Substitutions in a minibinder designed against a DUF4440 domain-containing protein

The target is a DUF4440 domain-containing protein from Bacteroidota.

Target sequence: MIPKNYSCVATALLSLFLIHLSCSPPAPQIVASKPDMEAVKREIQAIETAFAAADNARDINALLAFYSDDAVAMGHGEPMAVGKAAIRKRMVEGFAKNVTGSTVEYHVIEVFGDESLITEIGKSKTKDISGAVTSTGKYMALWEKRDGKYLCIRDISNSDTKEN

Starting binder sequence: RFFRQGLDDEAVKLADAVEDSDDDISDDERLDRLAELQIPAAQKELQKAIDSGAPPELIARIAQQISGLQGYLQ

A model of the two together, with the target as the first chain:
């Protein structure tokens, strides 16, 4: 004389046991940490310093190496430059018109995103040969990690100087 | 980026003449002509800096910029 409800009690105990196991404090999980964004910011600043050095040397091939093959550059007062050939053309055209001895500096303000795709906001400072600041600007750049190296896939910039 | 920073008015006039040309030349030939316009102007500025006794680091900067433009033409 065993009540038919005895199997329901065993099922409830199993369910309670499973609920109890799920309520146990979980083992410390290795939570996928967010990227160390201060380290990323330092890395992007090192890239920008090298980019500025290539620009200041008028080294077009070194500058182009920072861009991906499918990059798009969006400069102030000009059409989109789609791909390295168009970006190279913009570099040559710009250098042909630049004041001799001028230099630029790039300063990272912030970075955000994940390890594979970083958005950068930065500012630029242009100096004449005497070291006097002649203009400032700002830019946004997208850096995608390809084969362990950040390449610029998109950038956009404009001058703070009003054109007449 | 700002590859067109601190524009030189005479350089702009010469560069625009090359860019607006209807010559039947390749894009690479047109870019070579643009780079060739800047080199003589930069060499003149280098000589001016030397003659005025500019600091050696400024002379080296102009020389480096000339070298960079010349490397493009190779």

All structures and effects described here come from computation, not from experiment.

The first variant is Arg4→Ala/Leu69→Asp. Binder Arg4, in the N-terminal loop, rests on target Gly94, and Leu69, in helix 3, lies against target Arg58 and Phe95. Evaluating the pair suggests much poorer binding. Ala4 still reaches Gly94, but Asp69 touches only Arg58, and binder Tyr72 loses its hydrogen bond to target Arg88. A carboxylate beside the nonpolar Phe95 may be costly, although the two substitutions cannot be separated.

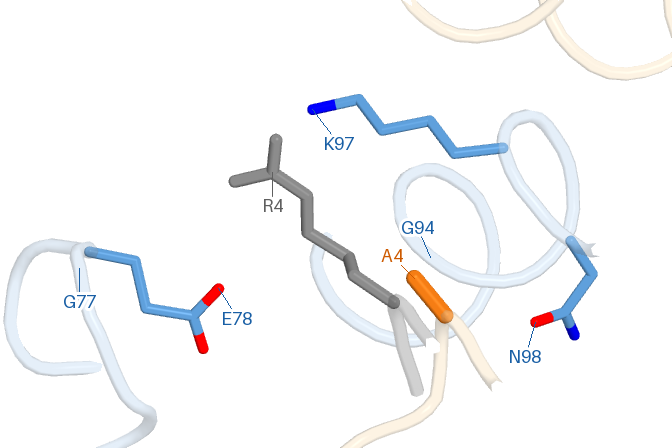
Arg4→Ala near target Gly94, Lys97 and Asn98, with the old side chain in gray, the new one in orange and target residues in blue. The close-ups each come from a single predicted structure, whose polar contacts are dashed; only those that persist from model to model count as bonds in the text.

Gln5→His alters a loop residue that hydrogen-bonds to target Thr126 and, through its backbone, to Asn98. It can be regarded as a predicted upgrade to binding and is carried forward into the parent sequence. His5 keeps the backbone bond, exchanges the Thr126 hydrogen bond for one to target Asp55, and contacts Asp55, Val104 and Thr126. The imidazole probably suits this mixed site by combining a polar group with a flat packing surface.

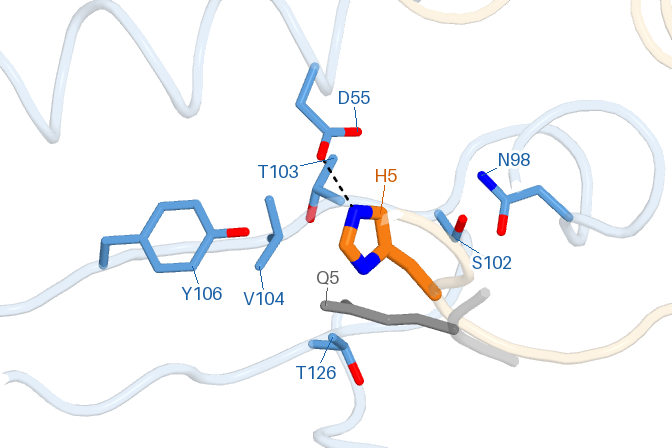
Gln5→His among target Asp55, Asn98, Val104 and Thr126.

Gln38→Phe replaces a helix 2 residue that hydrogen-bonds to the backbone of target Asn98. Introducing it sharply lowers the predicted affinity. Phe38 sits on target Ala96 without that bond, and the salt bridge from binder Asp28 to target Arg88 disappears, as does the Tyr72 hydrogen bond. These distant losses suggest that the rigid ring shifts the helices on the target.

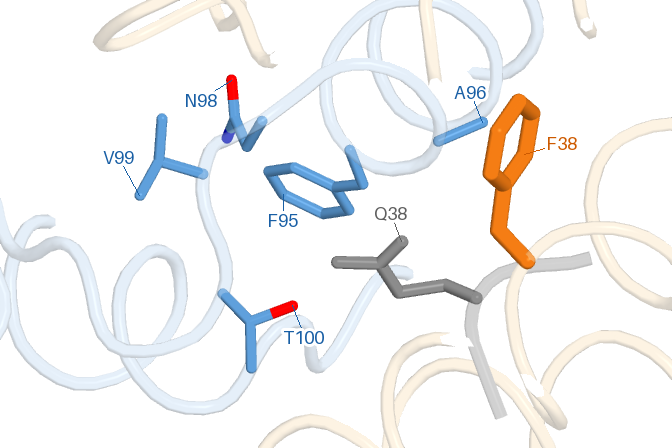
Gln38→Phe beside target Phe95, Ala96 and Asn98.

Arg1→Tyr changes the binder's first residue, which forms salt bridges with target Glu48 and Asp155 and lies against Phe51, Tyr106 and Tyr139. In this variant, the modelled hold on the target is weaker. Tyr1 hydrogen-bonds to Glu48 but cannot form salt bridges, and binder Phe3 loses contact with target Phe51 and Leu63. This acidic, aromatic site appears to prefer a positive charge.

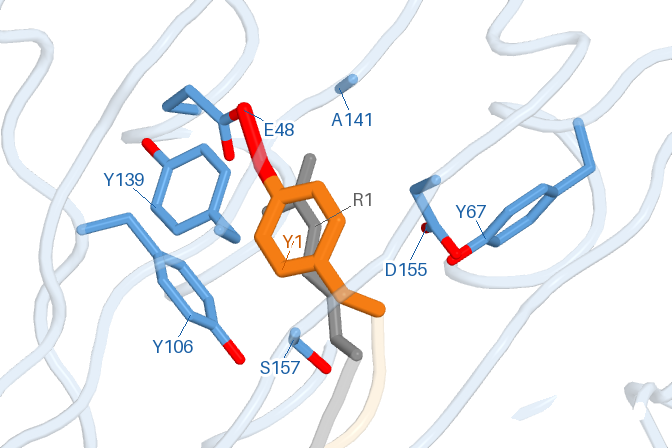
Arg1→Tyr with target Glu48, Tyr106, Tyr139 and Asp155.

In Ala15→Gly/Gln65→Asp, the original helix 1 alanine touches target Lys97, and the helix 3 glutamine hydrogen-bonds to the backbone of target Asn56, Gly101 and Ser102. The change seems to hurt predicted binding severely. No reliable bound arrangement emerges, so new contacts cannot be described. Glycine may destabilize the helix, and aspartate is shorter than glutamine and lacks its amide donor; either could be responsible.

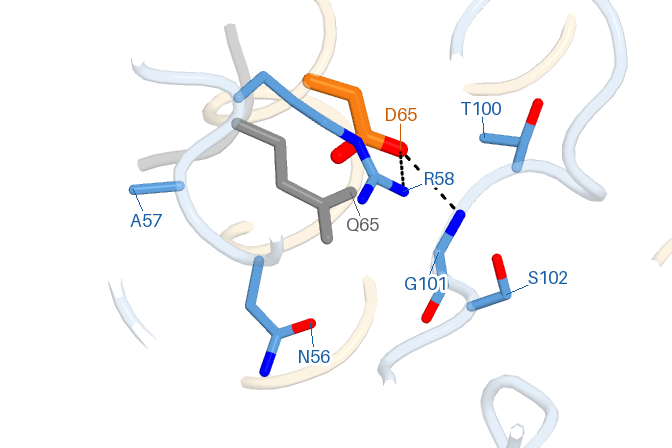
Gln65→Asp near target Asn56, Gly101 and Ser102.

Glu19→Gln concerns a helix 1 residue that forms a salt bridge with target Lys97 but also lies near the like-charged Glu93. Against the parent sequence, the computed outcome is essentially flat, and Glu19 stays. Gln19 only grazes both target residues. Removing the charge plausibly gives up an attraction and a repulsion of similar size.

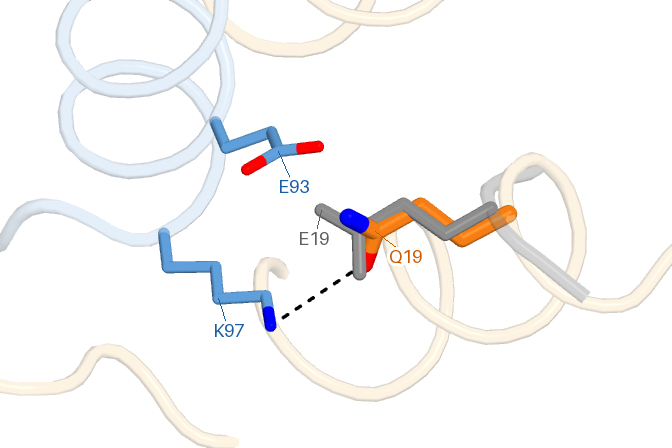
Glu19→Gln beside target Glu93 and Lys97.

Leu7→Lys falls at a loop position that only brushes target Lys97 and Val99. The calculation suggests about the same binding, and the substitution is not retained. Lys7 is just as loosely engaged, so this side chain probably contributes little to the interface.

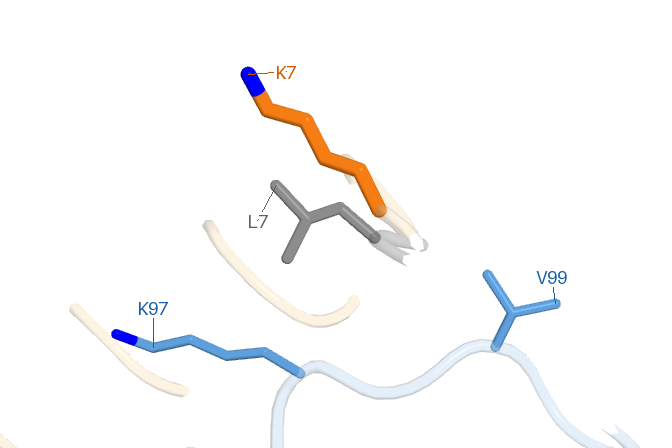
Leu7→Lys near target Lys97 and Val99.

Gly68→Ser adds a side chain in helix 3, where glycine makes only faint contact with target Ala57 and Arg58. It amounts to a large downgrade in predicted binding. Ser68 hydrogen-bonds to the Ala57 backbone and meets Arg58, while binder Leu69 loses target Arg58, Phe3 loses target Arg90, and His5 no longer lies against target Asp55. A shift of this particular complex is possible, but the local contacts do not explain so large a penalty.

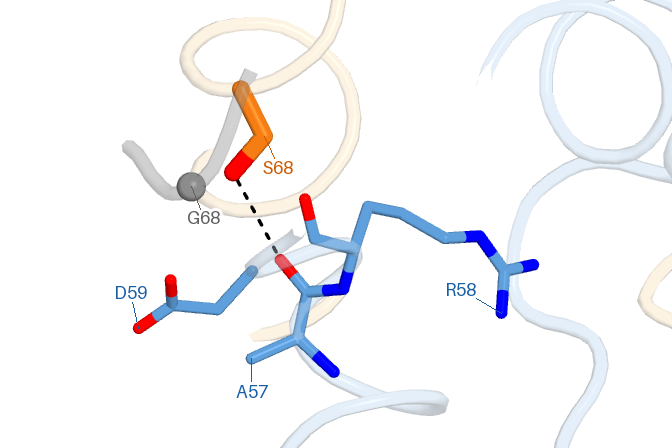
Gly68→Ser with target Ala57, Arg58 and Asp59.

Leu58→Phe enlarges a helix 3 residue that rests on target Ile129. Introducing it leaves the predicted affinity about where it was, and Leu58 is kept. Phe58 reaches both Ile129 and Ser130, but binder Arg61 loses its hydrogen bond to the backbone of target Gly101, which may offset the extra packing.

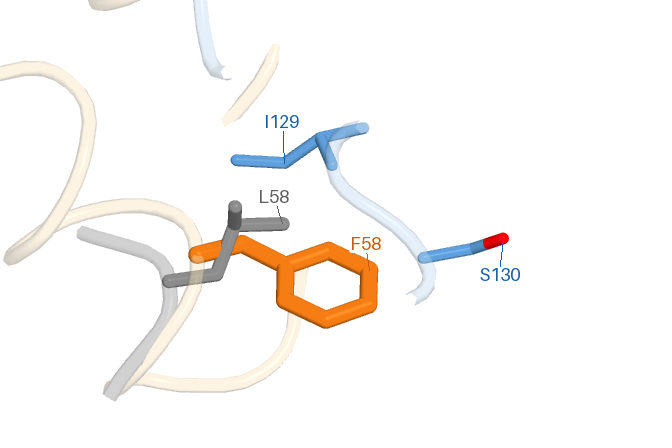
Leu58→Phe against target Ile129 and Ser130.

Glu19→Ile/Gln38→Met replaces both the glutamate near target Glu93 and Lys97 and the glutamine bonded to the target Asn98 backbone. In this variant, the computed hold on the target is stronger, and both substitutions enter the parent sequence. Ile19 lies against Glu93 with no charge repulsion, and Met38 covers target Phe95 and Ala96. Flexible methionine may fit where phenylalanine did not, and the Gln38 hydrogen bond is evidently dispensable here. Neither substitution is tested alone, so the gain belongs to the pair.

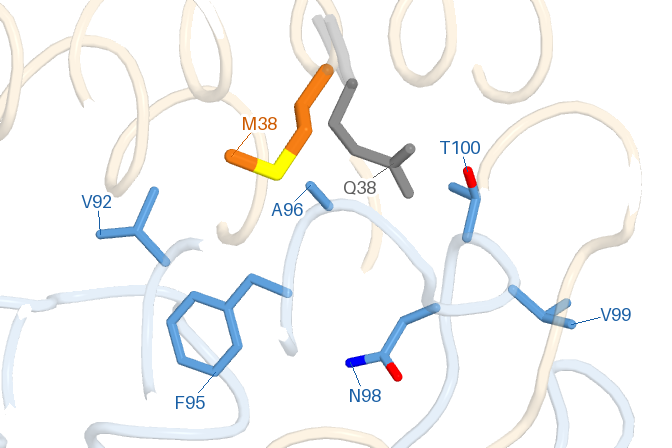
Gln38→Met near target Phe95, Ala96 and Asn98.

Phe2→Asp alters a loop residue that now has a backbone hydrogen bond to target Tyr106 and touches a broad surface including Ser124, Lys138, Tyr139 and Ser157. The change seems to help predicted binding and is carried forward. Asp2 itself makes only marginal contact with Tyr106 and Ser157. However, binder Arg1 gains a backbone hydrogen bond to target Asp155, Arg4 bonds to the backbone of target His76, and His5 again lies against Asp55. The smaller residue may let its neighbors settle more favorably.

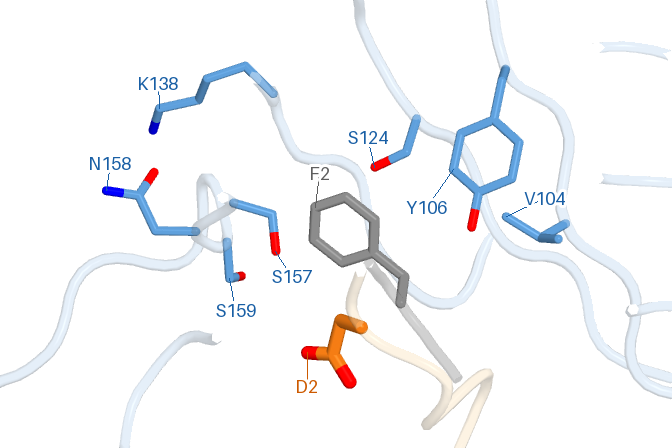
Phe2→Asp near target Tyr106, Ser124, Lys138 and Ser157.

Gly68→Ser is next made in this updated parent sequence, where the glycine lightly touches target Ala57, Arg58 and Asp59. The computed outcome is roughly flat, and Gly68 stays. Ser68 again bonds to the Ala57 backbone and now contacts Asp59, while binder Arg61 and Gln65 lose packing against target Gly101. The earlier penalty therefore seems to depend on the surrounding sequence, and in neither setting does the added hydrogen bond bring a predicted gain.

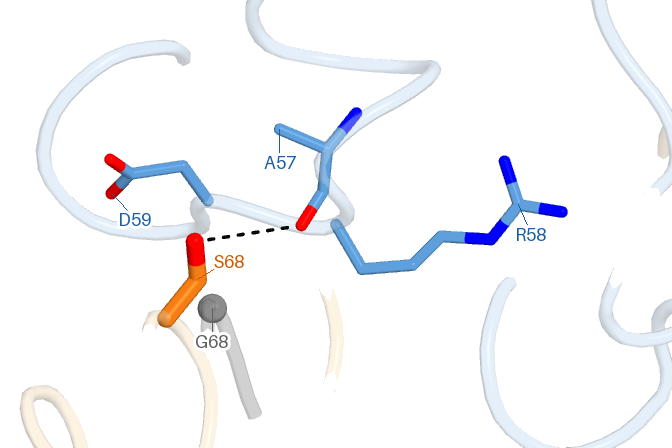
Gly68→Ser beside target Ala57, Arg58 and Asp59.

Glu45→Asp/Ile62→Val shortens two residues, in helices 2 and 3, that contact target Thr100; Ile62 also reaches target Ile129. Modelling the pair suggests little change in binding, and it is not adopted. Asp45 gains a hydrogen bond to Thr100, whereas Val62 keeps Thr100 but loses Ile129. The effects may cancel, or both may be small.

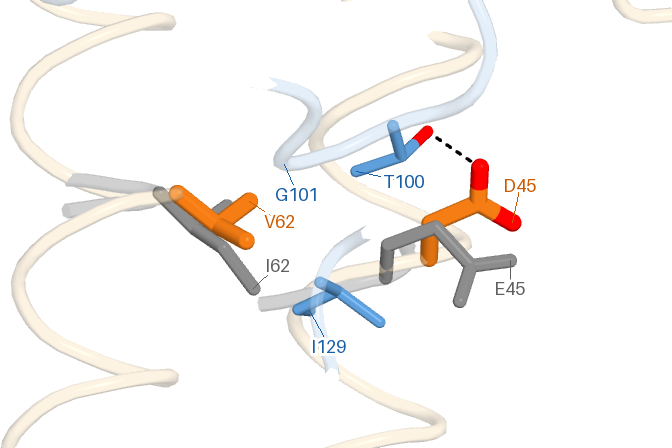
Glu45→Asp/Ile62→Val around target Thr100, Gly101 and Ile129.

Gln64→Glu places a charge on a helix 3 residue that lies against target Ala57. It is best read as neutral for predicted binding, and Gln64 remains. Glu64 makes the same contact, which probably depends on the shape the two side chains share.

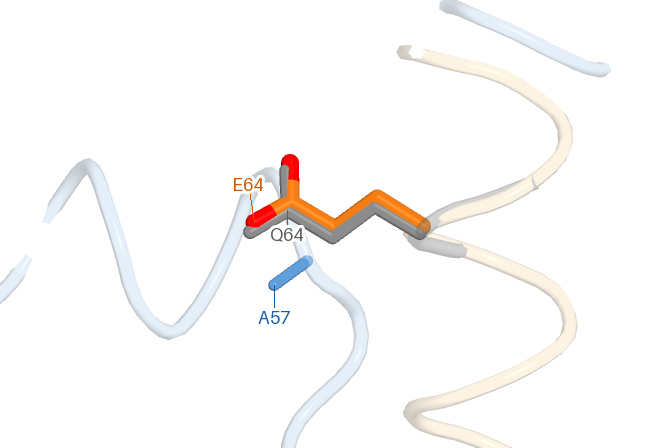
Gln64→Glu next to target Ala57.

Asp8→Arg reverses the charge of a loop residue that touches target Val99 and forms a backbone-to-backbone hydrogen bond with target Lys97. Introducing it greatly lowers the predicted affinity. Arg8 has no persistent contact with the target, and binder Ala11 also loses Lys97. Because even the backbone bond is lost, aspartate may help shape the loop as it enters helix 1; repulsion between arginine and Lys97 could also contribute.

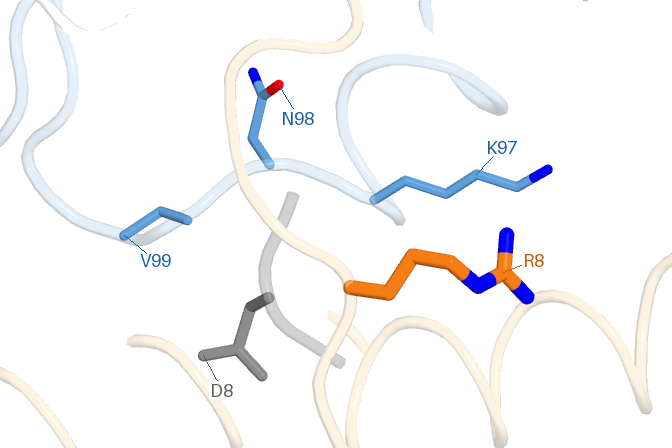
Asp8→Arg near target Lys97, Asn98 and Val99.

Leu31→Met changes a helix 2 residue lying on target Arg88, Lys89 and Val92. In this variant, the predicted hold on the target is essentially unchanged, and Leu31 is kept. Met31 retains Lys89 and Val92 and trades Arg88 for Glu93, so either nonpolar side chain appears adequate.

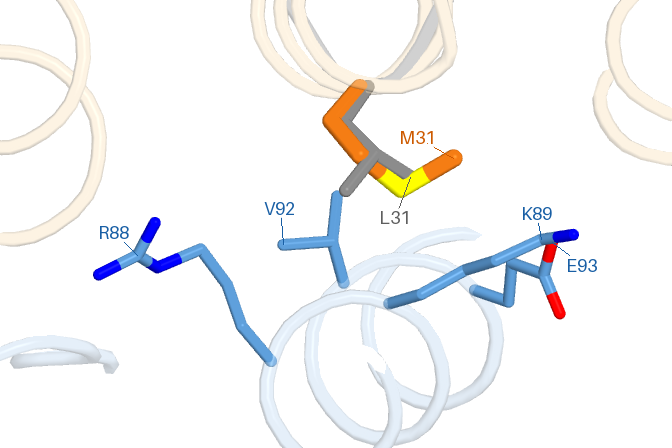
Leu31→Met against target Arg88, Lys89, Val92 and Glu93.

The best design overall carries Phe2→Asp/Gln5→His/Glu19→Ile/Gln38→Met. It is predicted to bind far better than the starting design, and its interface is modelled with confidence.

Final binder sequence: RDFRHGLDDEAVKLADAVIDSDDDISDDERLDRLAELMIPAAQKELQKAIDSGAPPELIARIAQQISGLQGYLQ

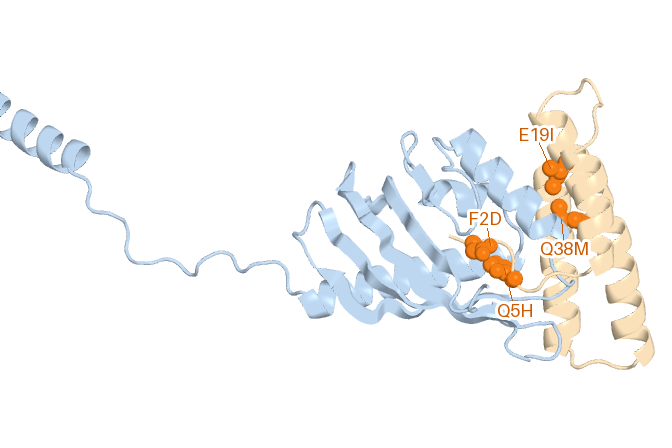
The final complex, with the target in pale blue, the binder in pale orange and side chains that differ from the start as orange spheres.

The predictions favor a binder anchored by its N-terminal loop. Position 1 is best served by arginine, pairing with target Glu48 and Asp155, and position 5 by histidine, reaching target Asp55, Val104 and Thr126. Aspartate is preferred to phenylalanine at position 2 despite touching less of the target, and Asp8 preserves the backbone pairing with target Lys97. Binder Phe3, never varied, fills a largely nonpolar site that includes target Phe51, Leu63 and Met91.

Along the helices, the predictions favor the nonpolar pair Ile19 and Met38 against target Glu93, Phe95 and Ala96. They also support keeping Gln65, with its bonds to the target backbone, and Leu69, although each was changed only alongside another residue. Binder positions 7, 31, 45, 58, 62 and 64 tolerate the replacements tried. The changes to avoid are loss of the charge at position 1, arginine at 8, a rigid aromatic ring at 38, and the pairs Arg4→Ala/Leu69→Asp and Ala15→Gly/Gln65→Asp. Glycine remains the safer choice at 68, where serine is computed to be neutral at best.